Engineer: This site on an FBD domain-containing protein from the grasses (Poaceae) poses a double problem. A binder must satisfy exposed strand edges with backbone hydrogen bonds while covering the greasy side chains beside them. Our candidate is a 64-residue minibinder.

Target sequence: MLKLSELLGKTAISNLHLNFRCEKIWVKPEGRKQLLPVFRKLSFVNLFNISEEYDLNWTMFILQGAPTLKELCITVRDHLCEMTKGKRRYMHEFSEEKDKGLEWEPSALDFNHHSLAELCIYGFRAQDKFVRYARNIMEAAVNLVAVNLYKNPGCEKCKRRLPSGWTLTEMLLIRDKISKGMSSNVGVRFPS

Starting binder: MRLHLPRRELSLALLLEVVQAALDASGDPDVYIVFVPPPPGEPDDDRARMRATIEELKARARAN

Predicted structure:
Amino acid sequence: MLKLSELLGKTAISNLHLNFRCEKIWVKPEGRKQLLPVFRKLSFVNLFNISEEYDLNWTMFILQGAPTLKELCITVRDHLCEMTKGKRRYMHEFSEEKDKGLEWEPSALDFNHHSLAELCIYGFRAQDKFVRYARNIMEAAVNLVAVNLYKNPGCEKCKRRLPSGWTLTEMLLIRDKISKGMSSNVGVRFPS
Amino acid sequence: MRLHLPRRELSLALLLEVVQAALDASGDPDVYIVFVPPPPGEPDDDRARMRATIEELKARARAN
């Protein structure tokens, strides 16, 4: 256990990058007050290679603990692709719809964040859990400027899942679902 | 709060220890952490591996 005096005397983190490599890992939202000494100057967070099997709401702990955060980037992957001894050892497609037994309690989400300006989600899909997550961030981040949504980034190893662009139908549907009843100041964008 | 699936849970305290140890060891406010599988033939004990990583980082910080 880190002593409070040791944390207060240390350099604060500015940028945090976590590469989960599609491992089934999540952070339990407890002891959030302990984050502030370390995360007090945190301005950028990148959560890379999160399995789409997980609800993303657990990532909200970052907003609760990092009041100066300006940008949050999340990359979600839809499969695991490995090579062993020159052969594809295992390609496992994550089911985005079959893992509905877990629900992160919303009561931990009742707060405001004043600094977050941009949210970027790679591997976004027009599914209820992704739409709900974007709306949760927009509700908490009262000064959010943009939500940037990207499709699956593809896989360099297997080349089976190449990125594709958003269709107009997809963009209109997603924008409507996300923005319904929300502030008109947040730009929902579909960068290529 | 209810979990129905066998999942690896990362405690917030452990995450903070790793981040602080990395920051102390490098002095660099830009911290990169990659969660890797165990080497082939070694036990899959993520908590023990993370503890070992933390202690290595603390040792590096003391050596400076």

Analyst: Every structure and binding change here is a computer prediction, with no lab measurement behind it. The starting binder's second strand pairs with target Trp26 and Lys28, and its third runs along target Asn15 to Asn19. Its first helix lies across target Ile13, Val27, Leu35, Val38, Phe39 and Phe61.

Engineer: Take leucine 10 to tryptophan, in the second strand. The leucine rests on target Ile25 and Val27. Would this mutant bind more weakly than the start, or more strongly?

Analyst: More weakly, the prediction says, so the leucine stays. Tryptophan keeps the same contacts and backbone bonds, and binder Arg7 even gains some, so the contacts don't explain the loss.

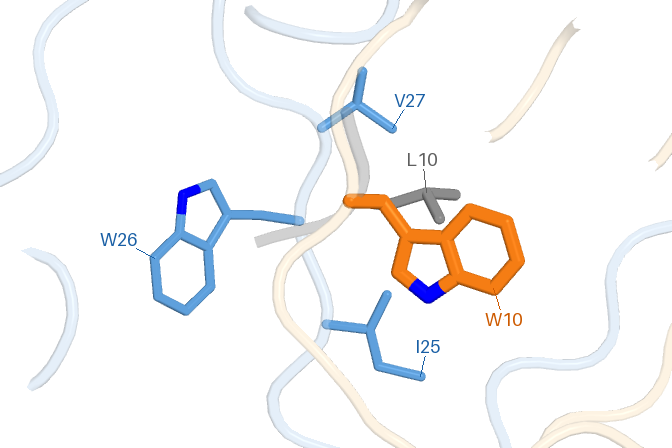
Leucine 10 to tryptophan, with the old side chain gray, the new one orange, and target Ile25, Trp26 and Val27 blue. Only one of the repeated predictions is pictured each time, with dashes for its possible hydrogen bonds; the text follows the consensus of the predictions, so the two can differ.

Engineer: Now pair leucine 12 to tyrosine with valine 34 to leucine. The first, in the helix, touches target Val27, Glu30, Gly31, Leu35 and Phe61. The second, in the third strand, touches target Asn19 and Arg21. Would binding suffer?

Analyst: No, it is predicted to hold steady, and neither edit is kept. The tyrosine trades target Gly31 and Leu35 for Phe39 and a backbone hydrogen bond to Glu30, while the new leucine keeps valine's partners. Both positions seem to accept extra bulk, though opposing effects could cancel.

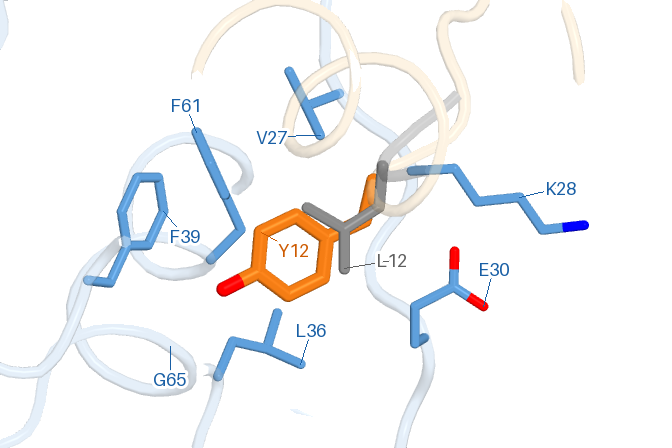
Leucine 12 to tyrosine, near target Val27, Glu30, Phe39 and Phe61.

Engineer: In the helix, binder Leu16 meets target Gln34, Leu35, Val38 and Phe39. Will leucine 16 to alanine let the binder engage more strongly?

Analyst: Yes, more strongly as modelled, and this becomes the best design so far. Alanine retains only target Leu35 and Val38, but binder Val19 now reaches target Val38 and Phe39, and binder Gln20 also reaches that valine. Binder Leu10 leaves target Ile25. A smaller side chain probably lets the rest of the helix settle closer.

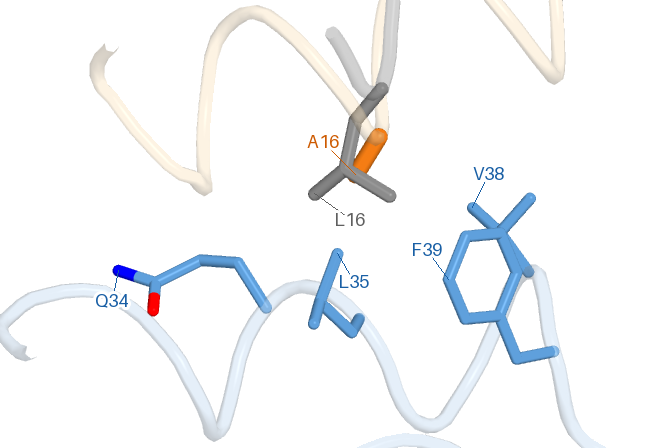
Leucine 16 to alanine, against target Gln34, Leu35, Val38 and Phe39.

Engineer: In that design, Leu15 of the binder's helix leans on target Phe61. Would leucine 15 to glutamate be expected to raise or lower binding?

Analyst: Lower it sharply, most likely. The prediction finds no dependable placement for the binder. I infer that a carboxylate pays heavily for shedding water against a nonpolar ring.

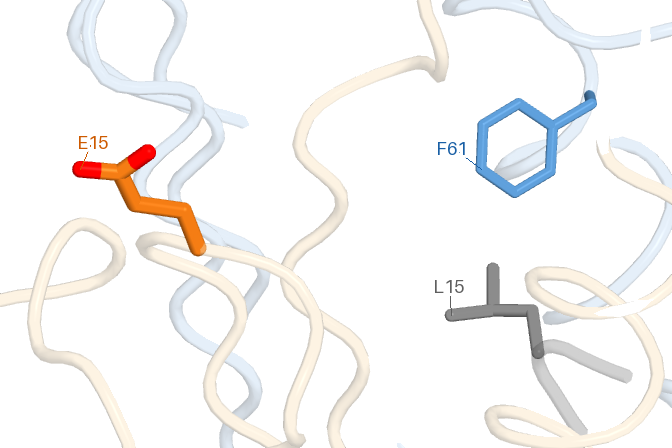
Leucine 15 to glutamate, laid onto the earlier design's pose beside target Phe61.

Engineer: Binder Ala16 touches target Leu35 and Val38. Which direction does binding move with alanine 16 to valine?

Analyst: Nowhere; predicted binding stays about flat, and alanine remains. Valine touches target Leu36 and Phe39 instead, and binder Glu9 loses its salt bridge to target Lys28. There seems to be room for a small branch, even though leucine fares worse.

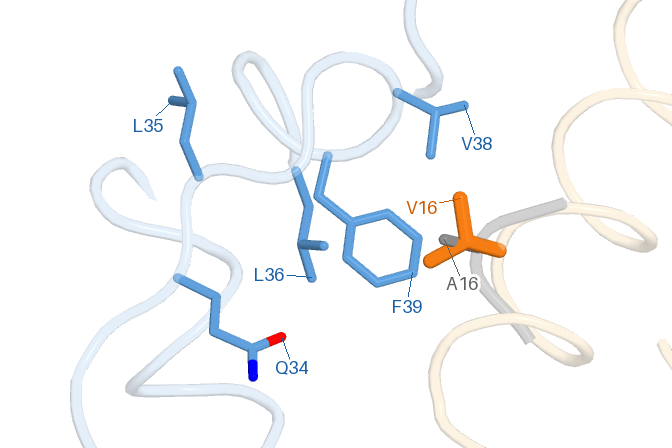
Alanine 16 to valine, among target Leu35, Leu36, Val38 and Phe39.

Engineer: Binder Leu12 now contacts target Val27, Gly31, Arg32, Leu35 and Phe61. Would leucine 12 to isoleucine make binding weaker than in the best design so far, or stronger?

Analyst: Probably neither; the two are predicted to be roughly equal, so leucine stays. Isoleucine loses target Phe61 but keeps the rest, and binder Ala16 slips off target Leu35. Reaching that ring from position 12 appears dispensable.

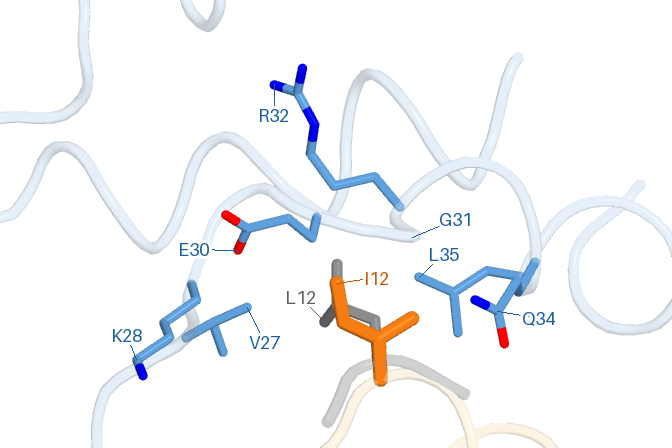
Leucine 12 to isoleucine, with target Val27, Gly31, Arg32 and Leu35.

Engineer: Suppose a charge goes among those same neighbors, with leucine 12 to glutamate. Would binding suffer?

Analyst: No, computed binding holds about steady, and the edit is not kept. Glutamate touches target Leu35 and Phe61 and hydrogen-bonds to the backbone of target Glu30, despite their like charges. The salt bridge from binder Glu9 is lost. Position 12 may lie close enough to water to accommodate varied chemistry.

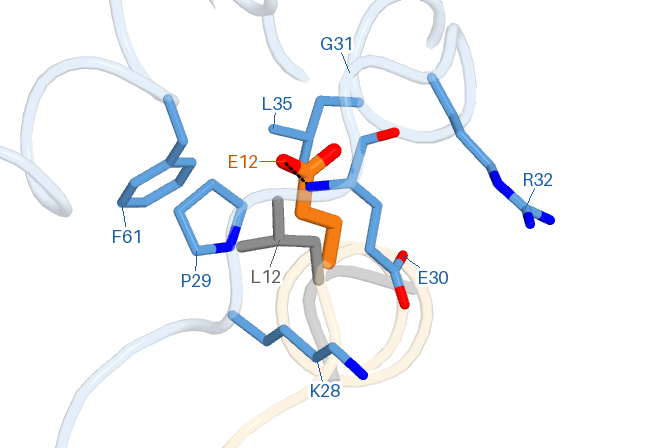
Leucine 12 to glutamate, near target Glu30, Leu35 and Phe61.

Engineer: On the third strand, binder Val34 lies against target Asn19 and Arg21. Will valine 34 to arginine give a stronger grip?

Analyst: No, a far weaker one is predicted, with no trustworthy bound arrangement. Leucine is tolerated here in the double mutant, so repulsion from target Arg21 seems a likelier cause than bulk alone.

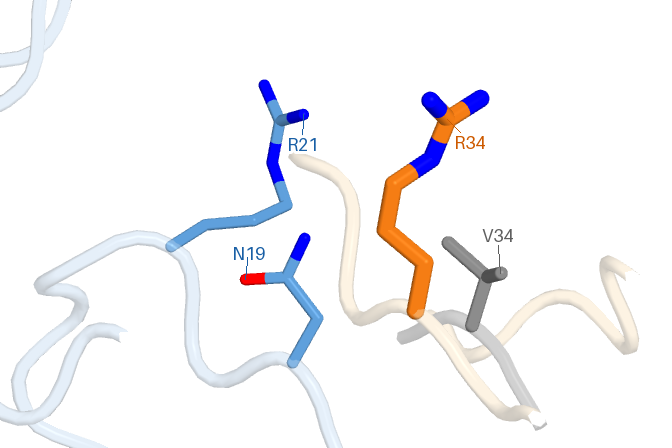
Valine 34 to arginine, beside target Asn19 and Arg21.

Engineer: Next door, binder Ile33 covers target Leu18 and makes backbone bonds with target His17 and Asn19. Should we expect isoleucine 33 to threonine to raise or lower binding?

Analyst: Lower it greatly, by the prediction. The binder shifts, and threonine keeps only the bond to target Asn19. Both side chains are branched and suit strands, so the likely trouble is a smaller, polar group where hydrophobic packing supports the strand pairing.

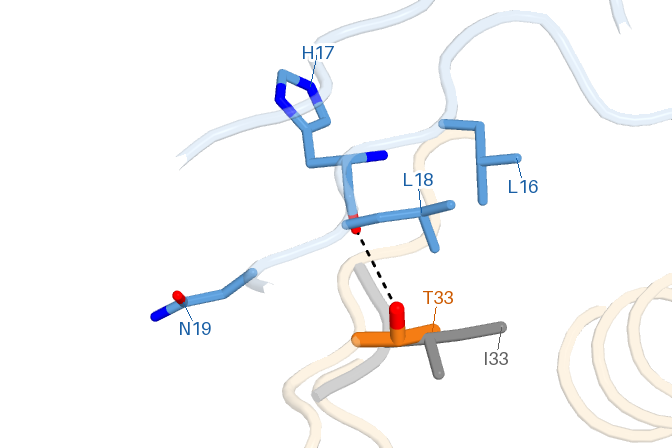
Isoleucine 33 to threonine, along target Leu16, His17, Leu18 and Asn19.

Engineer: Back in the helix, binder Gln20 touches target Val38. Which way does binding go with glutamine 20 to tryptophan?

Analyst: Steeply downward in the prediction, which no longer places the binder reliably. The large, rigid ring may not fit where the helix approaches the target.

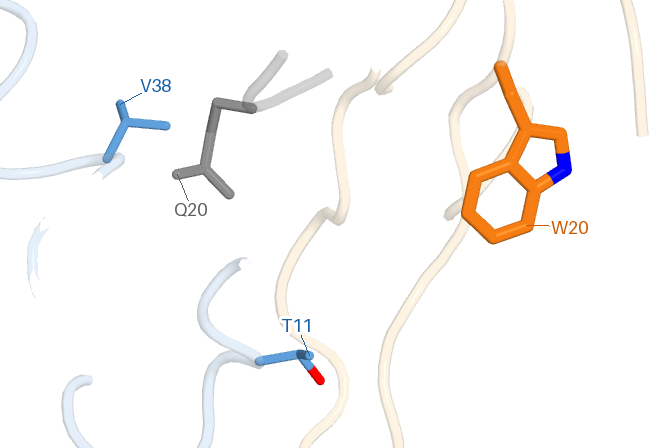
Glutamine 20 to tryptophan, overlaid on the earlier design's pose near target Thr11 and Val38.

Engineer: Combine glutamine 20 to tryptophan with isoleucine 33 to threonine, changing the side chains that meet target Val38 and Leu18. Would that mutant bind more weakly or more strongly?

Analyst: Much more weakly, as computed, and no credible complex emerges. Each edit is damaging alone, and nothing suggests that either compensates for the other.

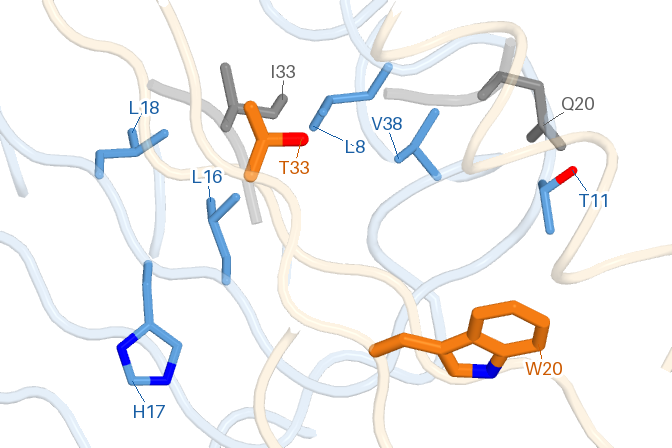
Isoleucine 33 to threonine and glutamine 20 to tryptophan, with target Thr11, His17, Leu18 and Val38.

Engineer: Binder Asp30, in the third strand, touches target Asn15 and hydrogen-bonds to target His17. If we change aspartate 30 to threonine, would binding suffer?

Analyst: Yes, predicted binding suffers badly, leaving the binder's position uncertain. Threonine can form hydrogen bonds too, but it may lack the reach or charge that suits the histidine.

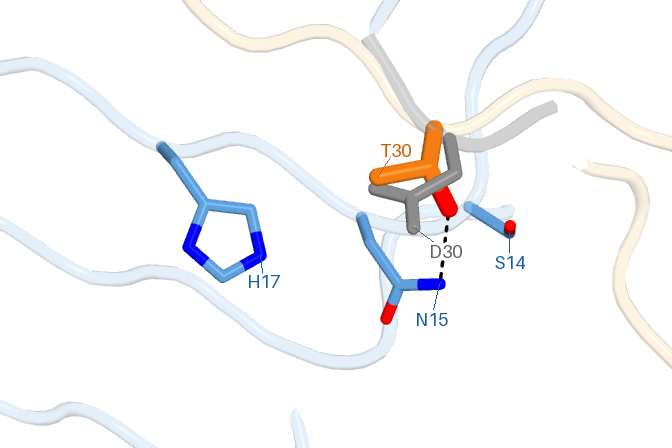
Aspartate 30 to threonine, by target Ser14, Asn15 and His17.

Engineer: Facing the same target Asn15 and His17, will aspartate 30 to tyrosine let the binder engage more strongly?

Analyst: No, far less strongly as modelled, again without a convincing fit. Neither a short nor a long hydroxyl-bearing residue substitutes, which suggests that the compact carboxylate itself matters.

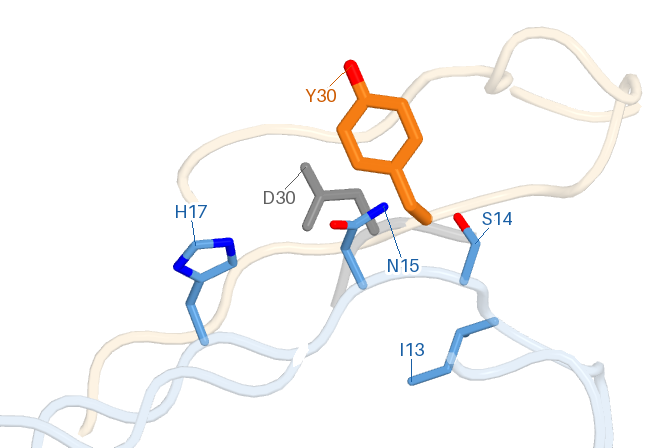
Aspartate 30 to tyrosine, by target Ile13, Ser14, Asn15 and His17.

Engineer: Val19 in the binder's helix sits among target Ile13, Val38 and Phe39. Would valine 19 to lysine raise or lower binding?

Analyst: It is expected to lower it severely. The complex is too uncertain to read contacts from, but lysine would presumably bury a long, charged chain in an oily cluster.

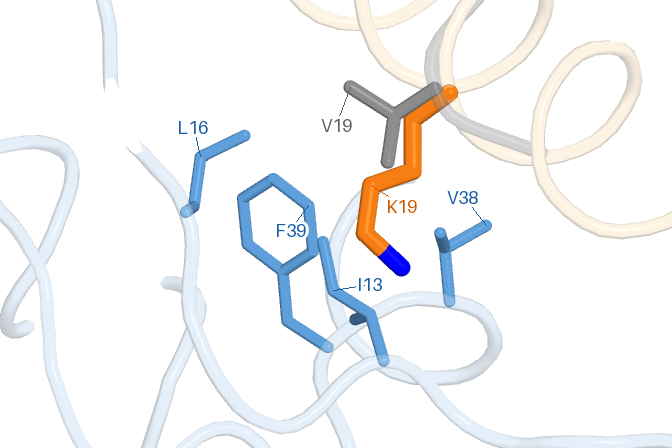
Valine 19 to lysine, placed on the earlier design's pose among target Ile13, Leu16, Val38 and Phe39.

Engineer: Binder Tyr32, in the third strand, both rests on target His17 and hydrogen-bonds to it. Which direction does binding move with tyrosine 32 to threonine?

Analyst: Upward in the prediction, so threonine joins Ala16 in the best design so far. It still touches the histidine, without the hydrogen bond. Binder Glu17 and Val36 gain contacts with target Leu2 and Arg21 respectively, and binder Pro29 adds a backbone hydrogen bond to target Ser14. Threonine's preference for strands may help this edge seat itself.

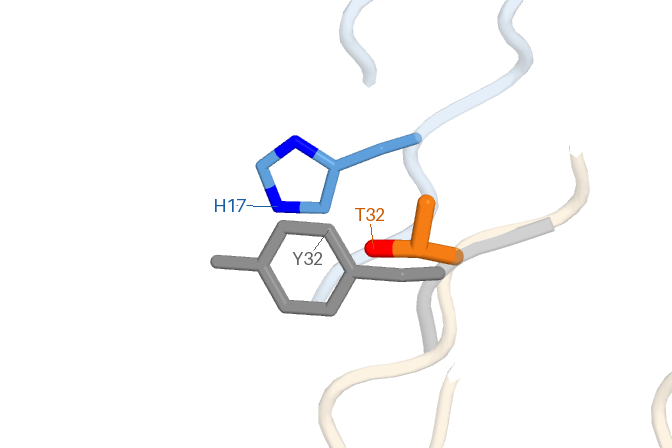
Tyrosine 32 to threonine, against target His17.

Engineer: From there, consider arginine 7 to isoleucine with leucine 23 to valine. The arginine, in a loop, forms a salt bridge with target Glu23. The leucine, in the helix, covers target Thr11, Ala12 and Ile13. Weaker or stronger?

Analyst: Much stronger, the prediction says, and both edits carry forward. Isoleucine only grazes target Ile25, while valine keeps target Thr11 and Ile13. Binder Leu10 and Leu12 gain backbone bonds with target Lys28, although binder Val19 loses target Val38. Better backbone pairing may explain the gain, but neither edit can be credited alone.

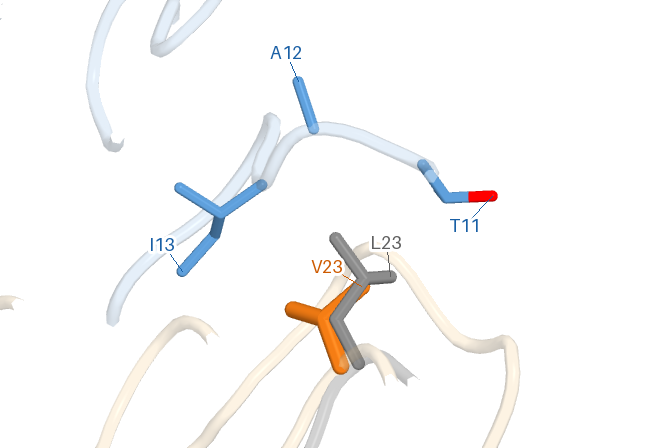
Leucine 23 to valine, beside target Thr11, Ala12 and Ile13.

Engineer: In this design's helix, Glu17 touches target Leu2. Binder Gln20 meets target Leu7 and Val38 and hydrogen-bonds to the backbone of target Thr11. Would binding suffer with glutamate 17 to lysine plus glutamine 20 to tryptophan?

Analyst: Yes, a large loss is predicted, with no well-defined docking. Tryptophan would remove the glutamine's hydrogen bond and is already harmful alone in an earlier design. It may account for the loss, leaving lysine's effect unknown.

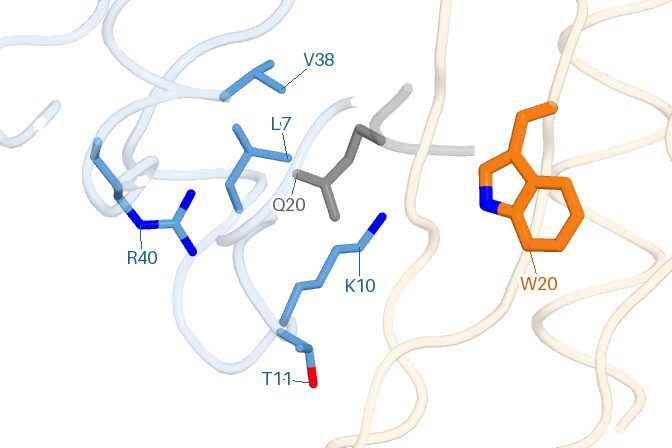
Glutamine 20 to tryptophan, laid onto the earlier design's pose near target Leu7, Thr11 and Val38.

Engineer: Binder Ala16 still touches target Leu35 and Val38. Will alanine 16 to arginine let the binder hold on more strongly?

Analyst: No, far less strongly by the computation, which cannot settle on a placement. Arginine probably brings too much length, as well as charge, to a close hydrophobic contact.

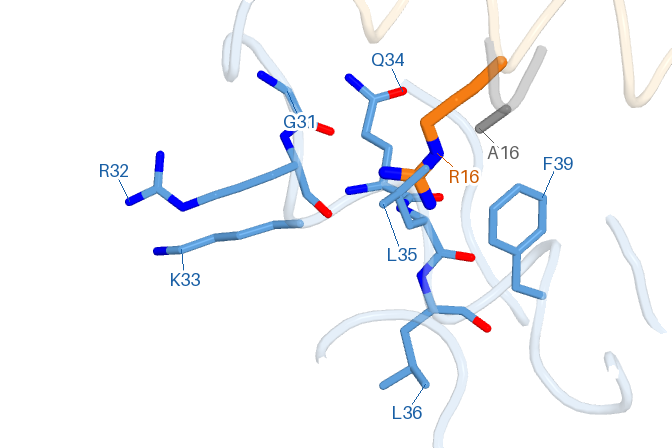
Alanine 16 to arginine, overlaid on the earlier design's pose near target Gln34, Leu35, Leu36 and Phe39.

Engineer: Which design comes out best overall?

Analyst: The one combining arginine 7 to isoleucine, leucine 16 to alanine, leucine 23 to valine and tyrosine 32 to threonine. It is predicted to bind far better than the start, with a confidently modelled interface.

Its sequence: MRLHLPIRELSLALLAEVVQAAVDASGDPDVTIVFVPPPPGEPDDDRARMRATIEELKARARAN

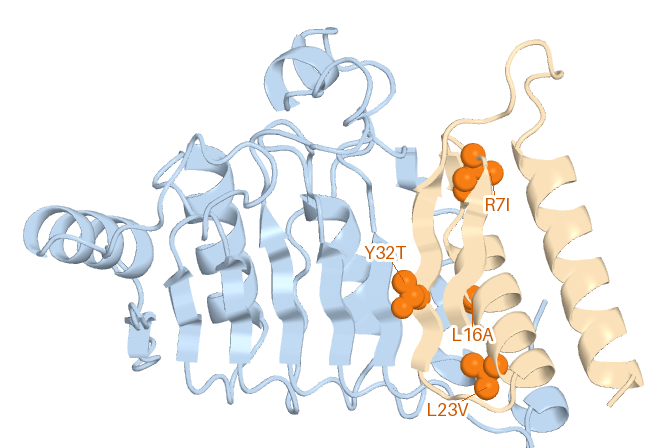
The whole final complex, with the target pale blue, the binder pale orange and side chains that differ from the start as orange spheres.

Engineer: So what does this target want from a binder?

Analyst: The predictions favor backbone pairing along both target edges, Asn15 to Asn19 and Trp26 to Lys28, with a closely fitting helix over the hydrophobic patch. On the binder's strands, they favor leucine over tryptophan at 10, aspartate at 30 facing target His17, threonine over tyrosine at 32, hydrophobic isoleucine at 33 and an uncharged aliphatic residue at 34.

On the binder's helix, they favor nonpolar residues at 15 and 19, a small one at 16 and glutamine over tryptophan at 20, while position 12 is permissive. Valine at 23 and isoleucine at loop position 7 are supported only as a pair. They argue against glutamate at 15, long positive side chains at 16, 19 or 34, threonine at 33, and giving up the carboxylate at 30.